The target is acetate kinase.

Target sequence: MKILVINAGSSSLKYQLYDMTNESVLAKGLVERIGMDSSIVTHKPTGLPDVVEVSEILEHTTAIRKVLGLLTHAEHGVIASIDEIQAVGHRVVHGGEYFKESALVDSNVKSKIRQLFDLAPLHNPASMMGIKATEANMPGVPQVVVFDTAFHQTMPEKAYLYPIPRVIYNKYKVRRYGAHGTSHEYVSKVAAEFLGKSTKDLKIITCHIGNGASVTAIHEGCSIDTSMGLTPLEGLMMGTRSGDLDPAIVPYVMNKEDLTVNEVNSMLNKHSGLLAISGVSSDMREITEGMQNGDATQP

Starting binder sequence: DDDDDDDLSDEELEDAVLRLIFRLLLDDDEDEDSELDDLMAEQFISSARQMVERSDDDDEEVVLAIANSNTGRIRIEILREPR

Backbone model:
């Protein structure tokens, strides 16, 4: 059995093909700059030379067709036919209150993902495009969706409600959803197995470090609180993300600098955090040099 | 009637895909900021240990588990009372 897993972003698509007899990676790759005339495909078949191609890929359906072509290529491929792919997995960022676990794709699941576009307008439409592209190219193959937010749907009201007028939650579902739920869920299970215990018998604090960072409290295998909120901006200070700050800063800076909503969002997500506090350029070499002058070794 | 040898139940398939999506999200061939990630992990671990040491609840084991998607590594620490 071979399973293709996909993470579709707004202008990118990351993939891996697995052989489930031993869970080894047969190939992996990345399509970047989707929607441009200079899209970049990086294809890495296991045991074969890497392939880098530049071409025009304007939409996700074409990107998926290109990936399937590379997987079955006479020279660069790792499978003889796309019929060897017996299931497809998709990462979807936001499951809202609809999804508390992974799901097999059907018309109902797709309808609910579509209703969530307002909560994740950059990511969920791209994930839907990925689902539709693989359905079109591999009809009848089971599709599974995994949500970053589903694990956190076990949080009690006291953990997920914000102290703002209840009508905002009732109308727009503004609440804490969390992020990195696939990581927090999986890692909690690995920790329990390592200890030879059931998750039902444990209190676990999980931390995910990667593109951002989040922390989750897990009791009896269920997420009971997590650091990221409505979006992945809330919580810990991150590399470029501010994390928690005084919410009055937002309208204040918008007024002083005449910023749009998108501009202040970019400021907090991409130009803040540890990068901003360090006062060092975005050059990673300069940041590394600052750490080597004793800051990283001081108790 | 199904003749396939390797059929997974729907539940088994969902669990497998969850595991594989996690591995896809952890896959990072870039060497950028690994020192920064290590620093964040050490500060998180140190802070969690201090909180457990100050807790009056001596009977509770707290497990700390850290996934680093930039390195693809998982660290597991058991936080118990100091000796």
């Amino acid at each position: 059995m071979k399973i293709l897993v996909i993470n579709a972003g707004s202008s990118s698509l990351k993939y891996q093909l697995y052989d489930m007899t031993n869970e080894s990676v047969l190939a992996k790759g990345l399509v970047e700059r989707i929607g441009m005339d200079s899209s970049i495909v990086t294809h890495k078949p296991t045991g074969l030379p890497d392939v880098v191609e530049v071409s025009e890929i304007l939409e996700h359906t074409t990107a998926i067709r290109k990936v399937l072509g590379l997987l079955t290529h006479a020279e660069h491929g790792v499978i003889a036919s796309i019929d060897e792919i017996q299931a497809v997995g998709h990462r979807v960022v936001h499951g809202g209150e609809y999804f508390k676990e992974s799901a097999l794709v059907d018309s109902n699941v797709k309808s609910k993902i579509r209703q969530l576009f307002d909560l994740a307008p950059l990511h969920n439409p791209a994930s839907m495009m990925g689902i539709k592209a693989t359905e079109a190219n591999m009809p009848g193959v089971p599709q599974v969706v995994v949500f970053d937010t589903a694990f956190h749907q076990t949080m009690p009201e006291k953990a997920y409600l914000y102290p703002i007028p209840r009508v905002i939650y009732n109308k727009y579902k503004v609440r804490r959803y969390g992020a990195h739920g696939t990581s927090h869920e999986y890692v909690s299970k690995v920790a329990a197995e390592f200890l030879g215990k059931s998750t039902k018998d444990l209190k676990i604090i999980t931390c995910h470090i990667g593109n951002g960072a989040s922390v989750t409290a897990i009791h009896e295998g269920c997420s009971i609180d997590t650091s990221m909120g409505l979006t992945p901006l809330e919580g810990l200070m991150m590399g470029t993300r501010s994390g928690d700050l005084d919410p009055a800063i937002v309208p204040y800076v918008m007024n002083k600098e005449d910023l749009t909503v998108n501009e202040v969002n970019s400021m907090l997500n991409k130009h803040s955090g540890l990068l901003a506090i360090s006062g060092v350029s975005s050059d990673m070499r300069e940041i590394t040099e600052g750490m080597q002058n004793g800051d990283a070794t001081q108790p | 009637d199904d003749d396939d040898d390797d059929d997974l139940s729907d539940e088994e398939l969902e669990d497998a895909v969850l595991r594989l999506i996690f591995r896809l999200l952890l896959d990072d061939d870039e060497d950028e900021d690994s020192e920064l990630d290590d620093l964040m992990a050490e500060q998180f671990i140190s802070s969690a240990r201090q909180m457990v040491e100050r807790s009056d609840d001596d009977d509770e084991e707290v497990v700390l588990a850290i996934a680093n998607s930039n390195t693809g590594r998982i660290r597991i620490e058991i936080l118990r009372e100091p000796r």

Every structure here is computed and every binding outcome is inferred from those structures, with nothing measured by experiment.

## Round 1: position 67

For binding to the target, Ala67 to Val is predicted to be beneficial. In the binder's first strand, Ala67 forms backbone hydrogen bonds with target Cys207 and Ile209. Valine keeps them and adds side-chain contact with target Val187 and His208. Its branched shape suits a strand and probably fills space that alanine leaves empty. Val67 enters the working design.

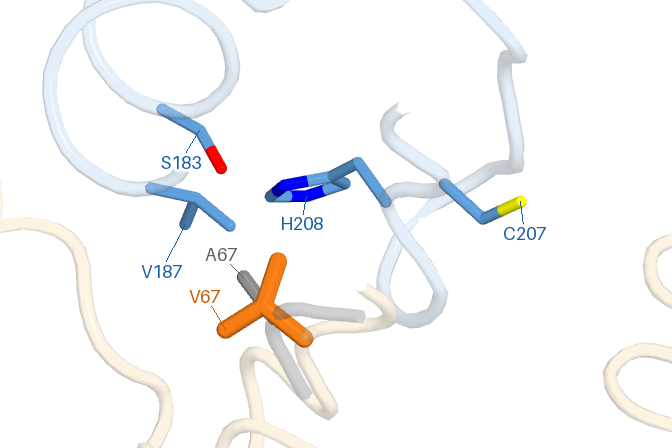
Ala67 to Val near target Val187 and His208, with the old side chain gray, the new one orange and target residues blue. These views use one predicted model apiece and draw its polar contacts as dashes; some don't hold up in repeat predictions, and the text doesn't count them.

## Round 2: aromatics in both helices

With Glu14 to Tyr, Leu20 to Phe, Leu24 to Phe and Met40 to Tyr, predicted affinity comes out behind the working design. In the binder's first helix, Phe20 loses target Val5, and Phe24 shifts its backbone hydrogen bond from target Lys14 to Tyr18. Tyr14 and, in the second helix, Tyr40 gain hydrogen bonds to the target backbone. The rings may disturb a close fit, but no single substitution can be blamed. None is kept.

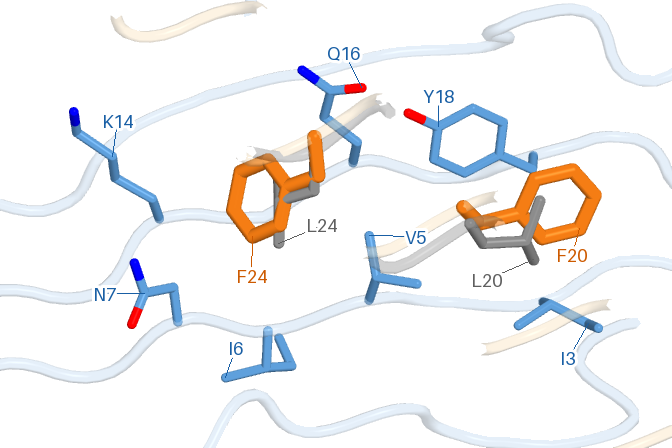
Leu20 to Phe and Leu24 to Phe near target Ile3, Val5, Lys14 and Tyr18.

## Round 3: position 61

Once Glu61 to Ala is introduced, the modelled interaction persists essentially unaltered. This binder loop residue gives up a salt bridge to target Lys197 and gains backbone hydrogen bonding with target Lys203. The salt bridge appears dispensable, as charge pairs exposed to water often are. The working design retains Glu61.

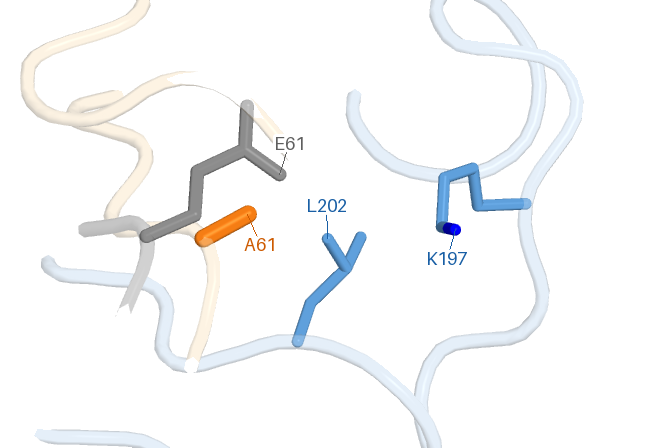
Glu61 to Ala beside target Lys197 and Leu202.

## Round 4: second helix and a loop

Together, Asp37 to Ile, Ala48 to Phe and Ser69 to Ala are predicted to be beneficial for binding. In the binder's second helix, Ile37 replaces a charge beside the nonpolar target Ile209, and Phe48 rests against target Ile205, which alanine only grazes. In the loop, Ala69 loses serine's side-chain hydrogen bond to target Ile209 but keeps the backbone pairing. Better coverage of a hydrophobic surface plausibly explains the gain, though the credit belongs to the group. All three are carried forward.

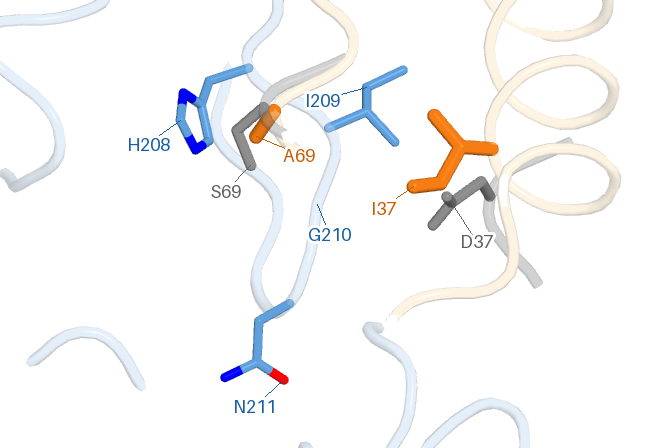
Ser69 to Ala and Asp37 to Ile around target His208 and Ile209.

## Round 5: along the first helix

The variant with Asp10 to Asn, Leu18 to Ile and Arg23 to His comes out even with the working design in predicted affinity. Binder Asn10 still meets target Leu104, while Ile18 leaves target Thr182, Glu185 and Tyr186 for Val146. His23 largely gives up arginine's contact with target Tyr18 and loses its hydrogen bond to the target Glu23 backbone. These contacts may matter little, or the changes may offset one another. The set is dropped.

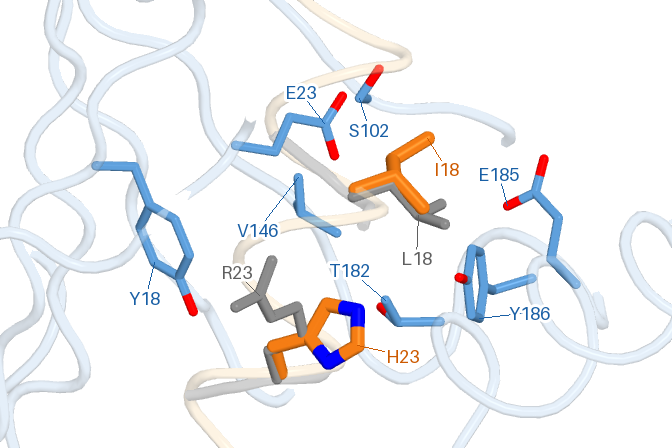
Leu18 to Ile and Arg23 to His near target Tyr18, Glu23, Val146 and Tyr186.

## Round 6: first helix and following loop

Once Arg19 to Pro, Leu20 to Ile, Leu24 to Ile and Asp29 to Asn are introduced, the predicted interaction weakens sharply. Binder Pro19 loses the salt bridge to target Glu23, and proline within a helix interrupts its backbone hydrogen bonding. Ile20 loses target Met20, while Ile24 loses target Ile6, Gln16 and the backbone bond to Lys14. Binder position 29 has no lasting contact either way. A distorted helix is a likely cause, and the working design stands.

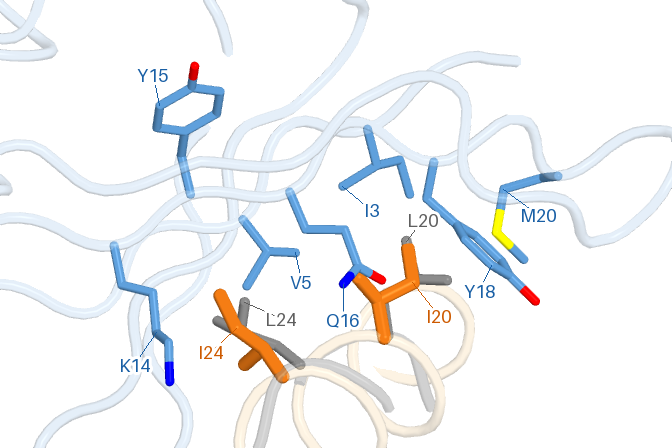
Leu20 to Ile and Leu24 to Ile near target Val5, Lys14, Gln16 and Met20.

## Round 7: positions 17, 41 and 67

For binding, the combination of Val17 to Ser, Ala41 to Met and Val67 to Ser is predicted to be strongly detrimental. Binder Ser17 keeps target Val144 but loses Gly89. Ser67 adds a hydrogen bond to the target Cys207 backbone but surrenders the packing with Val187 and His208. Binder Met41, like alanine, only brushes target Ile209. Small polar groups seem a poor exchange for valine at these largely nonpolar sites, and the set is discarded.

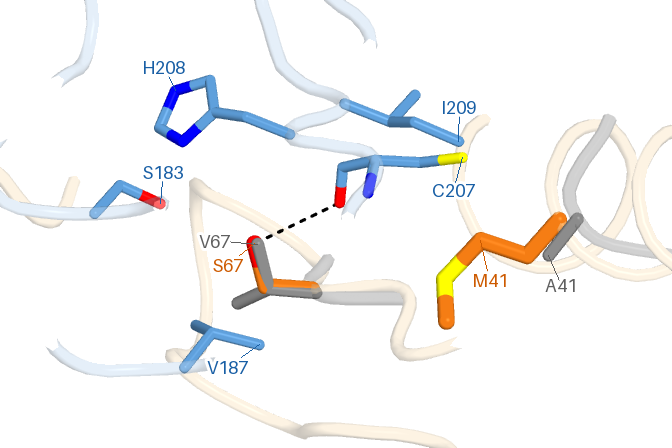
Val67 to Ser and Ala41 to Met near target Val187, Cys207, His208 and Ile209.

## Round 8: both helices and the tail

With Glu14 to Arg, Leu18 to Phe, Ile37 to Trp and Pro82 to Ala, predicted affinity comes out ahead of the working design. Binder Arg14 forms a salt bridge with target Glu101, hydrogen bonds to the Ser102 backbone and adds contact with Ala103. Phe18 retains target Thr182, Glu185 and Tyr186, Trp37 retains target Ile209, and binder position 82 stays clear of the target. Reversing the charge near target Glu101 is an appealing explanation, but the larger rings may also contribute. All four join the working design.

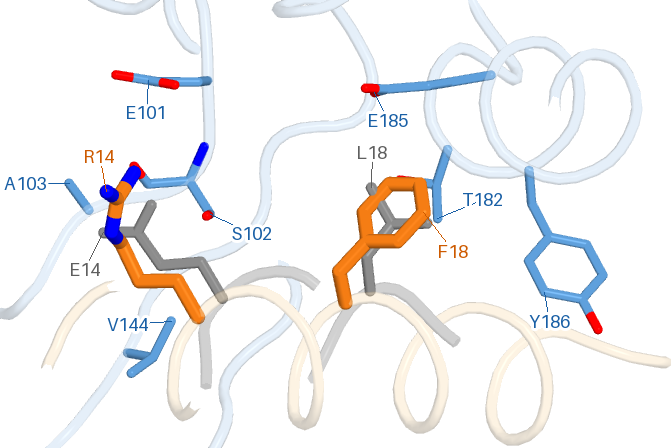
Glu14 to Arg and Leu18 to Phe near target Glu101, Ser102, Thr182 and Tyr186.

## Round 9: positions 8, 20, 26 and 66

Once Leu8 to Met, Leu20 to Phe, Leu26 to Arg and Ile66 to His are introduced, the modelled interaction weakens greatly. Binder Met8 adds target Met20, Phe20 adds target Glu23, and His66 still meets target Cys207 and Ile209. Arg26 loses leucine's backbone hydrogen bond to target Lys14, although binder Asp27 gains one. The contacts do not explain so large a fall. Phe20 also appears in the setback of round 2, which makes it suspect. Nothing is carried forward.

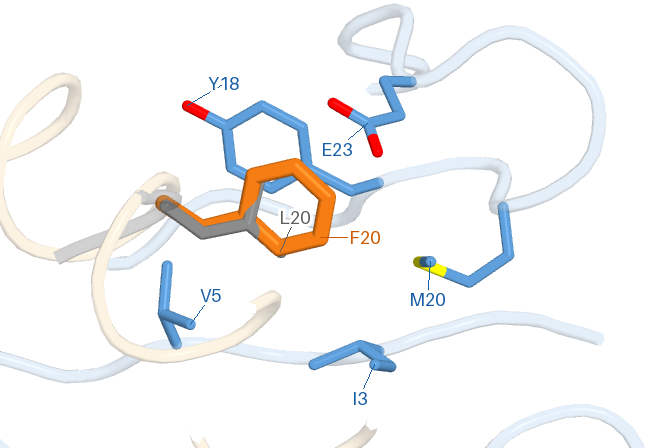
Leu20 to Phe among target Ile3, Val5, Tyr18, Met20 and Glu23.

## Round 10: positions 37, 61 and 70

Taken together, Trp37 to Ile, Glu61 to Ala and Asn70 to Arg are predicted to be neutral for binding. Binder Ile37 touches target Ile209 as tryptophan does, suggesting that either hydrophobic side chain serves. Ala61 loses target Lys197 and Leu202, while binder loop residue Arg70 gains a hydrogen bond to target Asn211. The working design is unchanged.

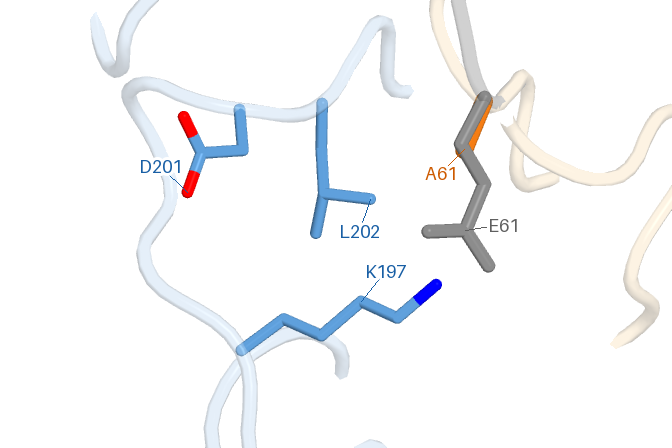
Glu61 to Ala near target Lys197, Asp201 and Leu202.

## Round 11: position 17

The predicted affinity of the Val17 to Trp variant, set against the working design, comes out behind. Tryptophan keeps valine's target partners, Ile3, Gly89 and Val144, and adds Ala87, Val88 and Val146. However, binder Leu8, Asp10 and Leu13 lose contact with target Met1, Leu104 and Ala87, respectively. The rigid ring probably pries the start of the helix away, so a local gain costs contact elsewhere. Val17 stays.

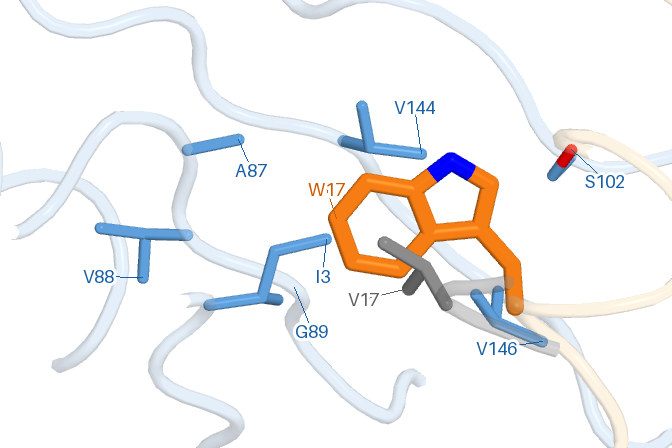
Val17 to Trp among target Ile3, Ala87, Gly89, Val144 and Val146.

## Round 12: positions 24, 27, 61 and 67

Once Leu24 to Met, Asp27 to Ala, Glu61 to Gln and Val67 to Leu are introduced, the predicted interaction holds about steady. Binder Met24 preserves most of leucine's contacts, including the backbone bond to target Lys14. Ala27 loses a hydrogen bond to target Asn211, and Gln61 turns the salt bridge with target Lys197 into a hydrogen bond. Leu67 loses target His208 but keeps Val187. Similar nonpolar side chains seem tolerated at binder positions 24 and 67, though none of the substitutions is adopted.

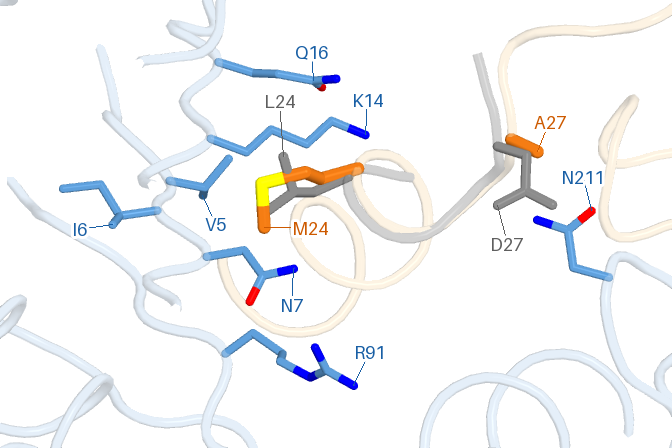
Leu24 to Met and Asp27 to Ala near target Val5, Lys14, Gln16 and Asn211.

## Round 13: positions 20, 67, 69 and 76

For binding, Leu20 to Val, Val67 to Phe, Ala69 to Phe and Ile76 to Val are predicted to be strongly detrimental as a set. The shorter binder Val20 no longer reaches target Ile3 and Val5. Phe67 adds target Ser183, Phe69 keeps alanine's partners, and Val76, in the binder's second strand, adds target Leu195. A gap at position 20 or crowding around target His208 could be responsible. The set is rejected.

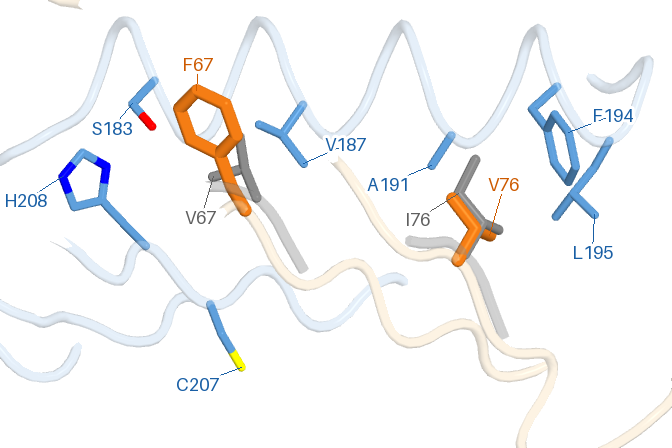
Val67 to Phe and Ile76 to Val near target Ser183, Val187, Phe194 and His208.

## Round 14: positions 19, 37, 69 and 76

With Arg19 to Trp, Trp37 to Ser, Ala69 to Ser and Ile76 to Leu, predicted affinity comes out far behind the working design. Binder Trp19 trades the salt bridge to target Glu23 for contact with Tyr186, and Ser37 scarcely reaches target Ile209. Ser69 regains its side-chain hydrogen bond to the target Ile209 backbone, while Leu76 keeps target Ala191 and Phe194. Losing the charge pair and the hydrophobic cover may both matter. The working design stands.

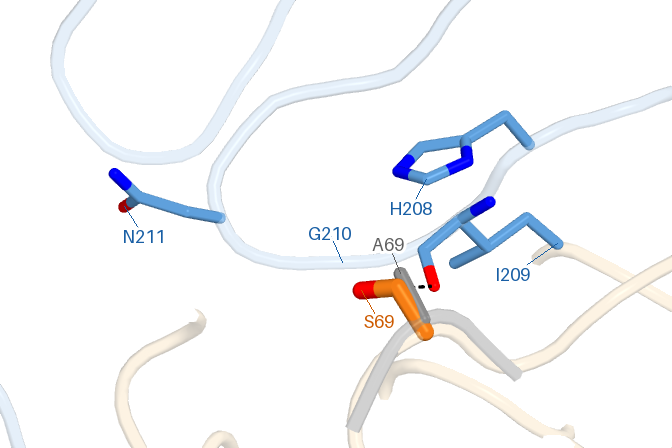
Ala69 to Ser beside target His208, Ile209, Gly210 and Asn211.

## Round 15: positions 10, 17, 44 and 66

Once Asp10 to Trp, Val17 to Met, Phe44 to Trp and Ile66 to Lys are introduced, the modelled interaction remains much as it was. Binder Trp10 adds target Val144, and Met17 adds target Ala87 and Val88, perhaps bending to fit where tryptophan cannot. Trp44 leaves target Cys207 and Ile209 for Ser227 and Gly235. Lys66 also loses target Ile209, and binder Arg14 loses its hydrogen bond to target Ser102. Gains and losses may cancel, and the set is not kept.

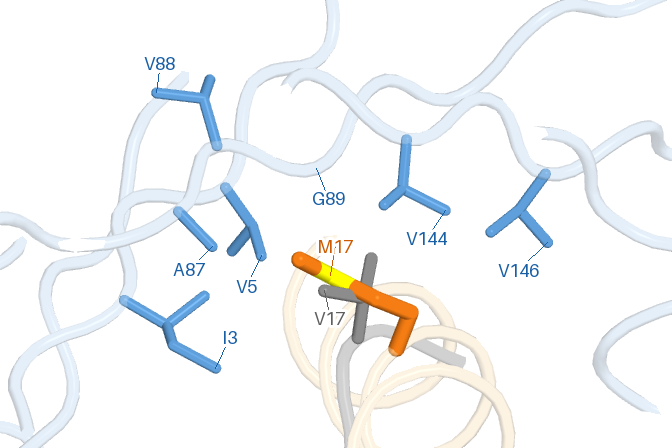
Val17 to Met among target Ile3, Ala87, Val88, Gly89 and Val144.

## Round 16: positions 28, 37 and 61

For binding, Asp28 to Trp, Trp37 to Ile and Glu61 to Ala are together predicted to be neutral. Binder loop residue Trp28 settles against target Gln16 and Lys28, which aspartate only skims, but neighbouring Leu26 and Asp27 lose their hydrogen bonds to the target. Ile37 keeps target Ile209, and Ala61 again gives up target Lys197 without evident cost. The working design is retained.

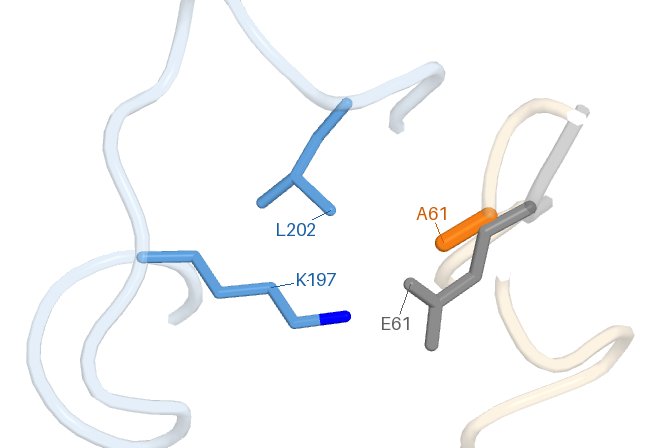
Glu61 to Ala next to target Lys197 and Leu202.

## What the target asks of a binder

The best design is the one reached in round 8, with Arg14, Phe18, Trp37, Phe48, Val67, Ala69 and Ala82 replacing the starting residues. It is predicted to bind far better than the start, and its interface is modelled with confidence.

Final sequence: DDDDDDDLSDEELRDAVFRLIFRLLLDDDEDEDSELWDLMAEQFISSFRQMVERSDDDDEEVVLAIVNANTGRIRIEILREAR

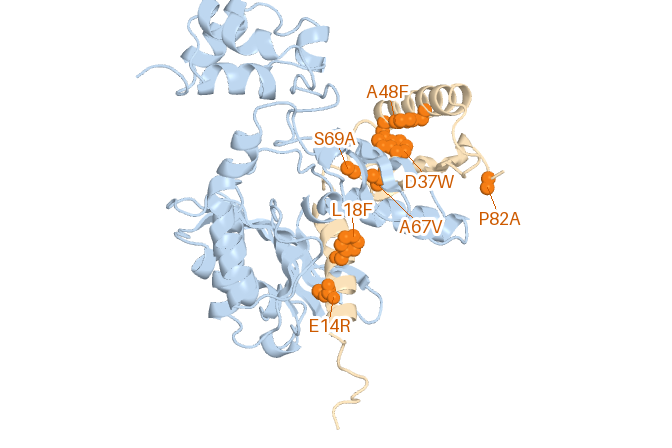
The final complex, with the target pale blue, the binder pale orange and side chains that differ from the start as orange spheres.

The predictions favor an unbroken first helix with closely fitting nonpolar side chains. Binder Val17, Leu20, Ile21 and Leu24 cover the target strands around Ile3, Val5, Tyr18 and Val144, while Phe18 and Phe22 meet target Tyr186. Valine or methionine suits position 17, and leucine or methionine suits 24. Every variant that replaces Leu20 or Arg19 fares worse, though always alongside other substitutions. Arginines at 14 and 19 complement target Glu101 and Glu23.

The predictions also favor backbone pairing between binder residues 61 to 69 and the target stretch from Lys203 to Ile209. Position 67 suits a medium aliphatic side chain, and valine there is the only improvement shown in isolation. Hydrophobic residues at binder positions 37, 44 and 48 cover target Ile205, Ile209 and Val215, while isoleucines at 74, 76 and 78 line the target helix from Val187 to Leu195. The charge at binder position 61 appears optional.

The clearest choice to avoid is tryptophan at binder position 17. On the weaker evidence of combined substitutions, the predictions also disfavor proline within the first helix, serine at 17, 37 or 67, and phenylalanine at 20, 67 or 69. Throughout, they favor side chains that fill the available space without displacing their neighbours.